The target is a bacterial DUF1643 domain-containing protein.

Target sequence: MSIVSRSAELSPCGKYRYLLTRTLADGAGTCVFVMLNPSTADHTVDDQTIRQCIGFAGAWRFRRVEVVNLFAWRATLPRDMLAAIDPVGPAGDDWLLRAARGGDRIVCAWGEHGRHRGRGDTVRRLLIDNGHQLHHLGLTKGHQQPRHPLYLARDTALQVWA

Starting binder sequence: FDGIDEDALSEEEYRRVVRRLERELWREFKRFLRKNGLSELLEGIDNLKQFIDSFLKLSQEERVEYLDDEEFYDFFLEVFFVNDLKAR

The two are predicted to dock like this:
């Protein structure tokens, strides 16, 4: 996939990343991924997670890829995010709703830790109550959380999250 | 292992920190695999990168079966995260 622009929206203090954006050379519309927490990617650097999101969105022929998070706190490891005092961030819900309004497809992919503080359920209800249709790439057997894309094949079936 | 402030570290300090994290994670992950009867995943595997490459060659059904276990999933995320830090 050919990326023509990259950006990120950080809090003023830099401790939260509310949005990550990648724009592809081809395609149309916006695909929004709702993930657990910020990965190592930033406005100039992609990691394996973001490359996988781009791969899925590109295969679906989207031009714009947006990543928003259940928890916007920028931690080194997911376990450090779980220990944060305010991992959601003061603008977290606002950015989720903004991305959802601009998105043509919303893919939830936050994994088992979406259960932390009930945040996955809260965000799912928030988005559904605001009229948005959600999708996922499969649900985990344990607690029925939307699977993270990192370990899924690019031809994994997209499913509506009813 | 708490957050790395990449802006505060020299490149040499960064590499030392990442190598230490990799060694500690690799040791912990091997212990987890052996404790849970998963030592077969270590056959022919000497480091995290080789594990990642081997794991990704499994079928999706096999990968999903391992990763639906919460503790395995946690290690898997850390393994990929450390591998990404090394690539910086």
């Amino acid at each position: 996939m050919s990326i023509v622009s990259r950006s990120a929206e950080l809090s003023p203090c830099g401790k939260y990343r509310y949005l990550l954006t990648r724009t592809l050379a081809d395609g149309a519309g916006t695909c929004v991924f709702v993930m657990l927490n910020p990965s190592t990617a930033d406005h100039t650097v992609d990691d394996q997670t973001i490359r996988q999101c781009i791969g899925f969105a590109g295969a679906w022929r989207f031009r714009r890829v947006e990543v928003v998070n259940l928890f916007a706190w920028r931690a080194t490891l997911p376990r450090d995010m779980l220990a944060a005092i305010d991992p959601v961030g003061p603008a977290g819900d606002d950015w989720l709703l903004r991305a959802a309004r601009g998105g043509d497809r919303i893919v939830c992919a936050w994994g088992e830790h979406g259960r932390h503080r009930g945040r996955g359920d809260t965000v799912r209800r928030l988005l559904i109550d605001n009229g948005h249709q959600l999708h996922h790439l499969g649900l985990t057997k344990g607690h029925q959380q939307p699977r993270h894309p990192l370990y899924l094949a690019r031809d994994t079936a997209l499913q509506v999250w009813a | 292992f708490d957050g790395i402030d990449e802006d505060a570290l020299s490149e040499e300090e960064y590499r030392r920190v990442v190598r230490r994290l990799e060694r500690e994670l690799w040791r912990e992950f091997k212990r987890f695999l052996r404790k849970n009867g998963l030592s077969e995943l270590l056959e022919g595997i000497d480091n995290l990168k080789q594990f990642i490459d081997s794991f990704l060659k499994l079928s999706q059904e096999e990968r999903v079966e391992y990763l639906d276990d919460e503790e395995f999933y946690d290690f898997f995320l850390e393994v990929f995260f450390v591998n990404d830090l090394k690539a910086r």

All structures and changes in binding described here are computational predictions, not experimental observations.

## Design 1

The starting binder, the first parent sequence, receives G3->T and Q60->F. G3 lies in a loop without stable target contacts, while Q60, in helix 4, packs against target L152 and hydrogen-bonds to T156 and the A153 backbone. The pair is predicted to weaken binding and is discarded. No reliable pose emerges. Loss of the glutamine's hydrogen bonds is a plausible cause, although the substitutions are not tested separately.

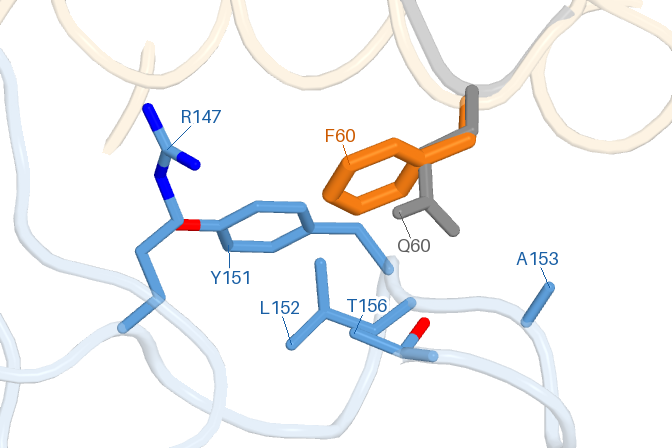
Q60->F overlaid on the parent pose near target L152, A153 and T156, with the old side chain gray, the new one orange and target residues blue. Each close-up shows one of several predicted models, with close polar atoms joined by dashes; a bond that most other predictions lack is treated as absent in the text.

## Design 2

V64->D puts a carboxylate in helix 4, where the valine rests against target R147 and Y151. Predicted binding is essentially unchanged, and the parent sequence stands. D64 forms a salt bridge with R147, but binder D68 loses contact with target T140 and the K141 backbone, which may offset the benefit.

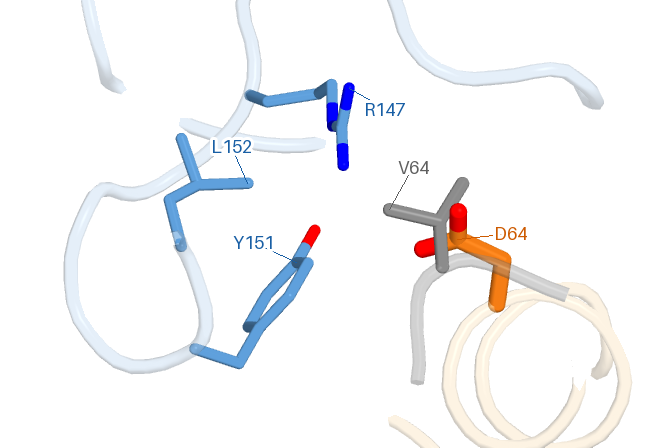
V64->D beside target R147, Y151 and L152.

## Design 3

F80->A removes a helix 5 ring that lies against target Q48 and L150. The result is a predicted gain, and this design becomes the parent sequence. The alanine only grazes Q48, L150 and Y151, while binder L56 now reaches target Y151. Several other packing contacts disappear, so the benefit may come from relieved crowding.

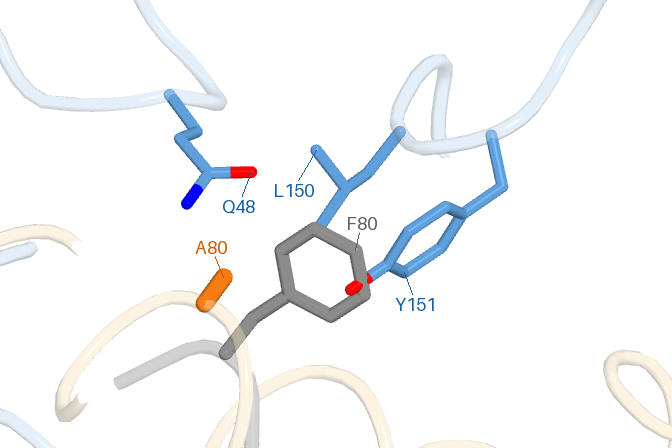
F80->A near target Q48, L150 and Y151.

## Design 4

Q60->I replaces the glutamine that contacts target L152, A153 and T156. A large predicted loss follows, and Q60 stays. The binder cannot be placed with confidence, but isoleucine's side chain has no hydrogen-bonding groups, suggesting that the amide's bonds to A153 and T156 matter.

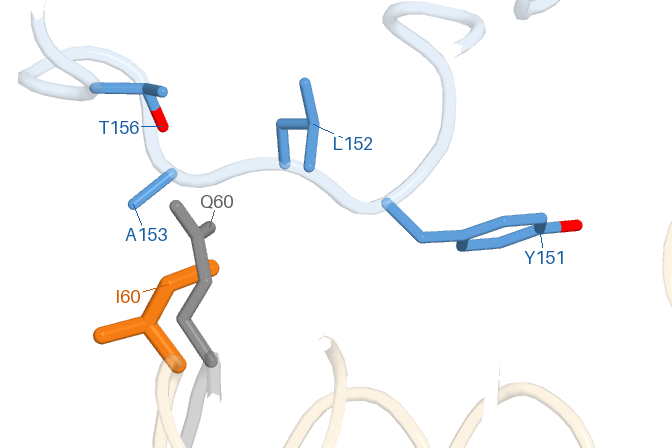
Q60->I with target Y151, L152, A153 and T156.

## Design 5

L77->F and D84->N both alter helix 5. Binder L77 touches target P78, while D84 sits beside target D47, hydrogen-bonds to the Q48 backbone and forms a salt bridge with R51. Together they are predicted to weaken binding greatly, and neither is kept. There is no dependable pose to inspect. Neutralizing D84, crowding by the new ring, or both could be responsible.

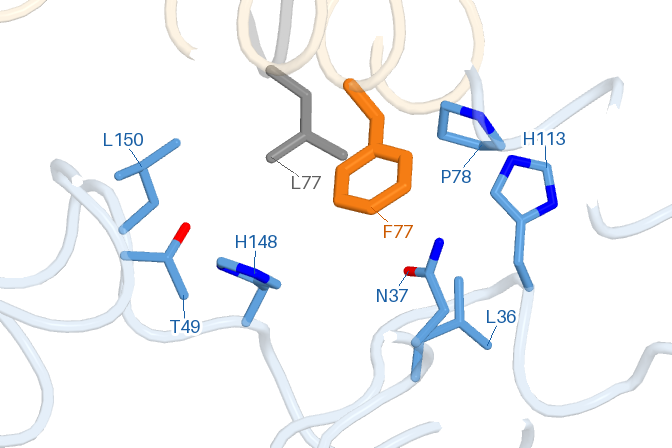
Binder L77->F among target P78, H113, H148 and L150.

## Design 6

E65->D shortens a helix 4 acid paired with target K141, and D74->E lengthens a helix 5 acid that packs against and hydrogen-bonds to target H113. The design is dropped after a large predicted loss. Its bound arrangement is uncertain. Since both charges are preserved, side-chain reach may matter at one or both positions.

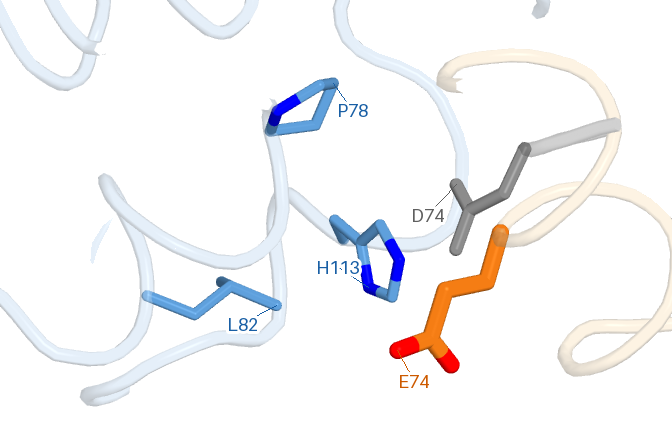
D74->E near target P78, L82 and H113.

## Design 7

F76->M exchanges a helix 5 ring resting on target Y151 for a flexible thioether chain. This substitution is predicted to strengthen binding greatly and joins A80 in the parent sequence. M76 keeps the packing, and its backbone now hydrogen-bonds to Y151. The slimmer side chain probably lets the helix settle more favorably against the tyrosine.

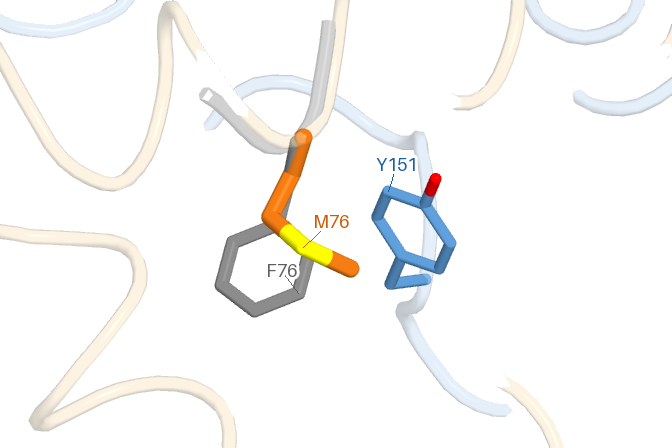
F76->M beside target Y151.

## Design 8

L67->E introduces a charge where a helix 4 leucine packs against target Y151. Binding is predicted to weaken sharply, so L67 is retained. The glutamate still touches Y151, but binder F55 no longer does. Partly burying a carboxylate without a compensating charge is the likely cost.

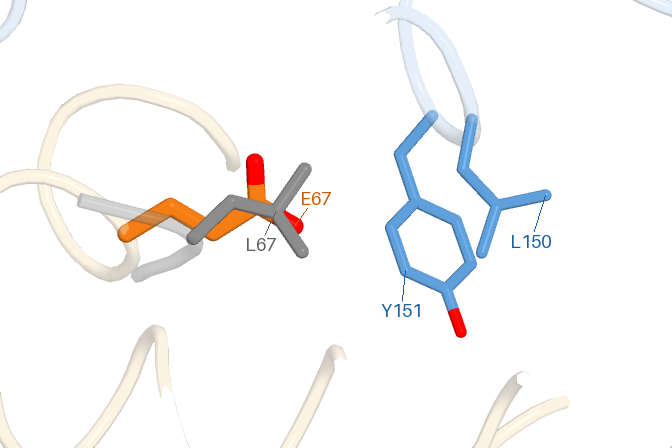
L67->E next to target L150 and Y151.

## Design 9

D84->H replaces the aspartate that engages target D47, the Q48 backbone and R51. The predicted loss is large, and the parent sequence is unchanged. Histidine keeps only the D47 contact, and the backbone hydrogen bond from binder A80 to target Q48 also disappears. The carboxylate appears to secure this end of helix 5.

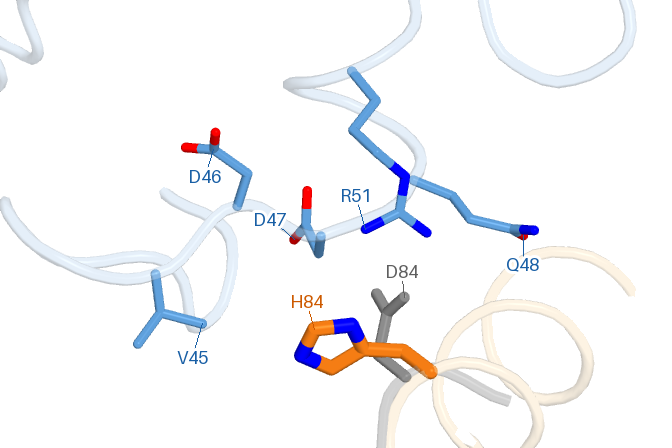
D84->H with target D47, Q48 and R51.

## Design 10

R63->M and A80->H are combined. R63, in helix 4, hydrogen-bonds to the backbone of target Y151, while A80 packs against target Q48 and bonds to it through its own backbone. The pair brings a large predicted loss and is set aside. M63 scarcely reaches Y151. H80 touches Q48 and hydrogen-bonds to Y151, but binder Q60, M76 and D84 lose existing hydrogen bonds. Either removing the arginine or restoring bulk at position 80 could explain the result.

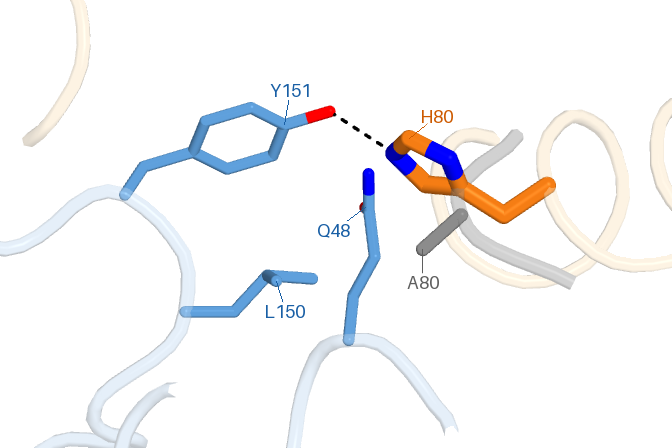
A80->H near target Q48, L150 and Y151.

## Design 11

Q60->Y places a phenol where the glutamine meets target L152, A153 and T156. It is predicted to weaken binding and is not carried forward. Y60 hydrogen-bonds to target R147 and leans on T156, which apparently does not make up for the amide's bonds. This agrees with the phenylalanine and isoleucine designs.

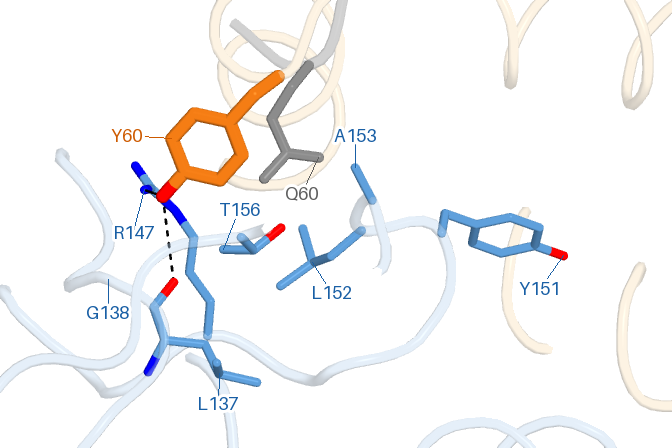
Q60->Y among target R147, L152, A153 and T156.

## Design 12

D74->Y enlarges a residue that touches target P78 and hydrogen-bonds to H113. A large predicted loss leaves D74 in place. The tyrosine spreads over target P78, R79, L82 and H113 and bonds to the R79 backbone, but the H113 hydrogen bond is gone. Binder L77 also leaves target P78, suggesting that the broader contact disturbs the seating of helix 5.

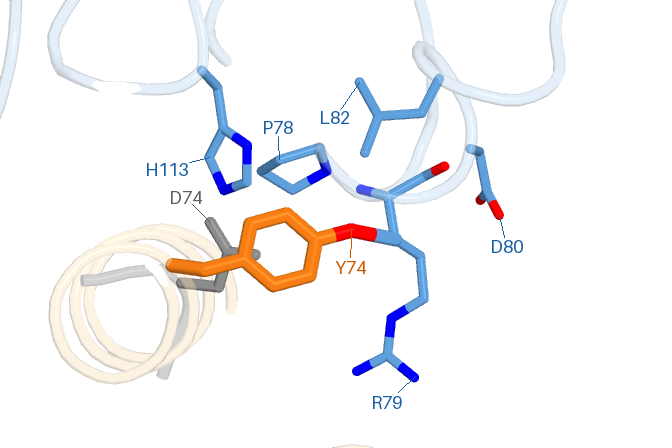
D74->Y with target P78, R79, L82 and H113.

## Design 13

D84->L substitutes a similarly shaped, nonpolar side chain for the acid that contacts target D47, Q48 and R51. It is predicted to weaken binding substantially and is rejected. The binder shifts, with L84 against target V45 and D47 and no bond to Q48 or R51. Asparagine, histidine and leucine all lack the negative charge, pointing to the R51 salt bridge as a likely anchor.

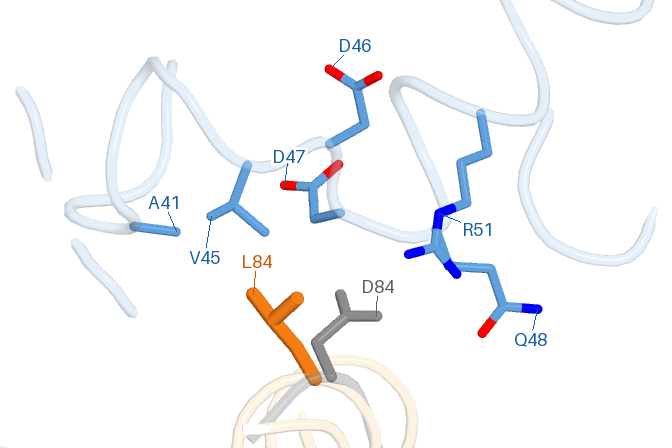
D84->L near target V45, D47, Q48 and R51.

## Design 14

Y73->L and F81->N remove aromatic rings from helix 5. Y73 packs against target H113 and H148 and hydrogen-bonds to the latter, while F81 rests on target T76. The prediction shows little change, and neither substitution is adopted. L73 lies against target H148 and L150, and N81 only brushes T76. Both rings may be dispensable, although opposing effects could cancel.

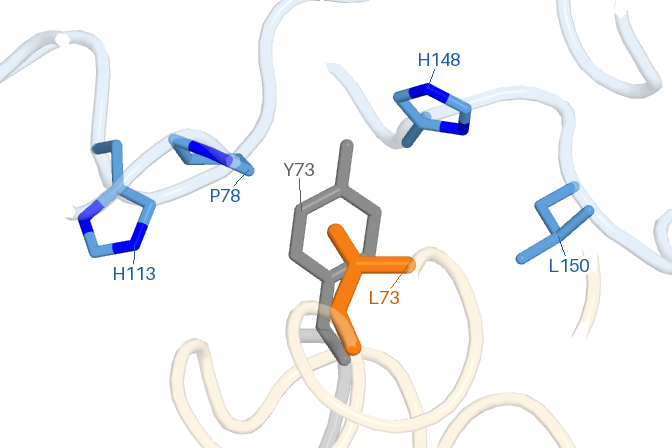
Y73->L beside target H113, H148 and L150.

## Design 15

V79->F enlarges a helix 5 residue in marginal contact with target Y151. The outcome is a predicted loss, so V79 remains. The phenylalanine's contact with Y151 is just as slight. Binder D84 comes close to the like-charged target D47, but the contacts offer no clear explanation.

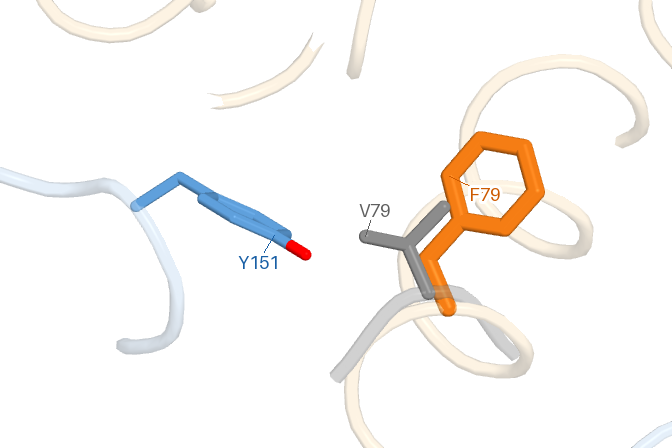
V79->F near target Y151.

## Design 16

Y73->M replaces the tyrosine at target H113 and H148, and E78->L replaces a helix 5 glutamate lying against target L77. The pair is predicted to strengthen binding, and both enter the parent sequence. M73 packs against H148, L78 keeps the contact with target L77, and binder E70 gains a hydrogen bond to target H113. Leucine may better match its nonpolar neighbor, and methionine may leave room for E70, but neither can be credited alone.

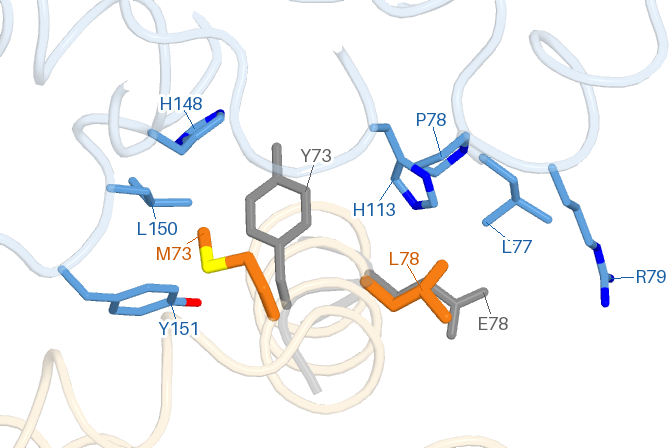
Y73->M and E78->L with target L77, H113 and H148.

## Design 17

E65->W and M76->I are made together. E65 packs against target K141 and forms a salt bridge with it, while M76 contacts target Y151 through packing and a backbone hydrogen bond. Binding is predicted to weaken, and the parent sequence is kept. Both new residues preserve the packing but lose the polar interaction, and either loss could contribute.

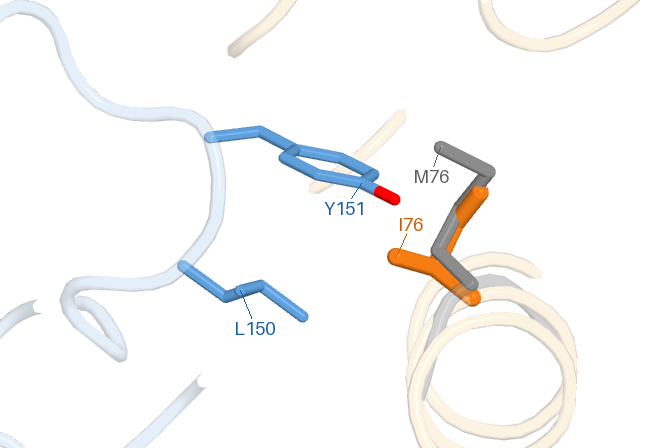
M76->I next to target L150 and Y151.

## Design 18

E70->Y replaces a helix 5 acid that sits against target E112 and hydrogen-bonds to H113, and M76->E puts a charge beside target Y151. The combination gives a large predicted loss and is not retained. No trustworthy pose is obtained. A carboxylate against Y151 may be costly, as inferred for L67->E, but the change at position 70 could also matter.

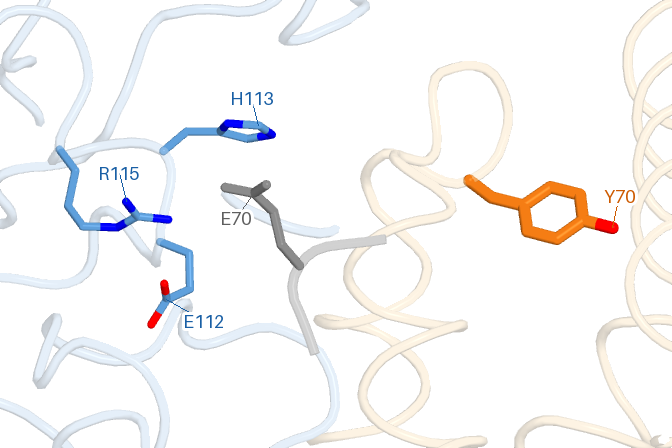
E70->Y overlaid on the parent pose near target E112, H113 and R115.

## Final sequence and interface preferences

Design 16 ranks best overall. It carries Y73->M, F76->M, E78->L and F80->A, with a confidently modelled interface and a large predicted gain over the starting binder.

Final binder sequence: FDGIDEDALSEEEYRRVVRRLERELWREFKRFLRKNGLSELLEGIDNLKQFIDSFLKLSQEERVEYLDDEEFMDFMLLVAFVNDLKAR

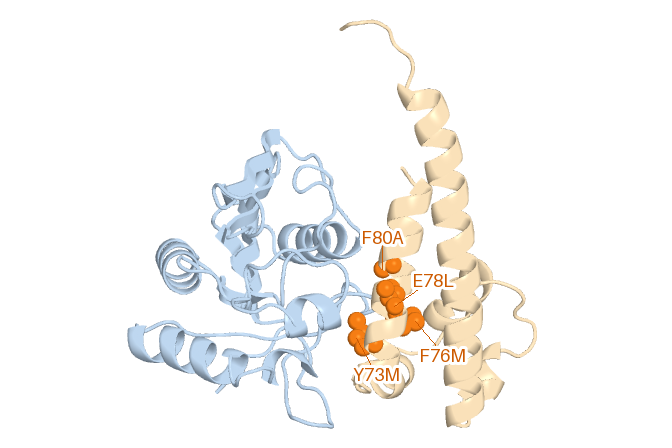
The final complex, with the target pale blue, the binder pale orange and side chains that differ from the start shown as orange spheres.

The predictions favor a nonpolar surface around target Y151, supplied by binder F55, L67 and a flexible methionine at 76, with a small residue at 80 facing target Q48. Methionine at 73 and leucine at 78 are favored as a pair, against target H148 and L77.

Around this surface, the predictions favor well-fitted polar side chains: glutamine at 60 for target A153 and T156, aspartate at 74 for target H113, and aspartate at 84 for target Q48 and R51. Binder R63, E65 and D68 add polar contacts with target Y151, K141 and R147, although their individual contributions are untested. Binder positions 64 and 81 appear more tolerant.

The changes to avoid, according to the predictions, are acids in the nonpolar patch against target Y151, large rings at binder positions 74, 79 and 80, and removal of the amide at 60 or the charge at 84.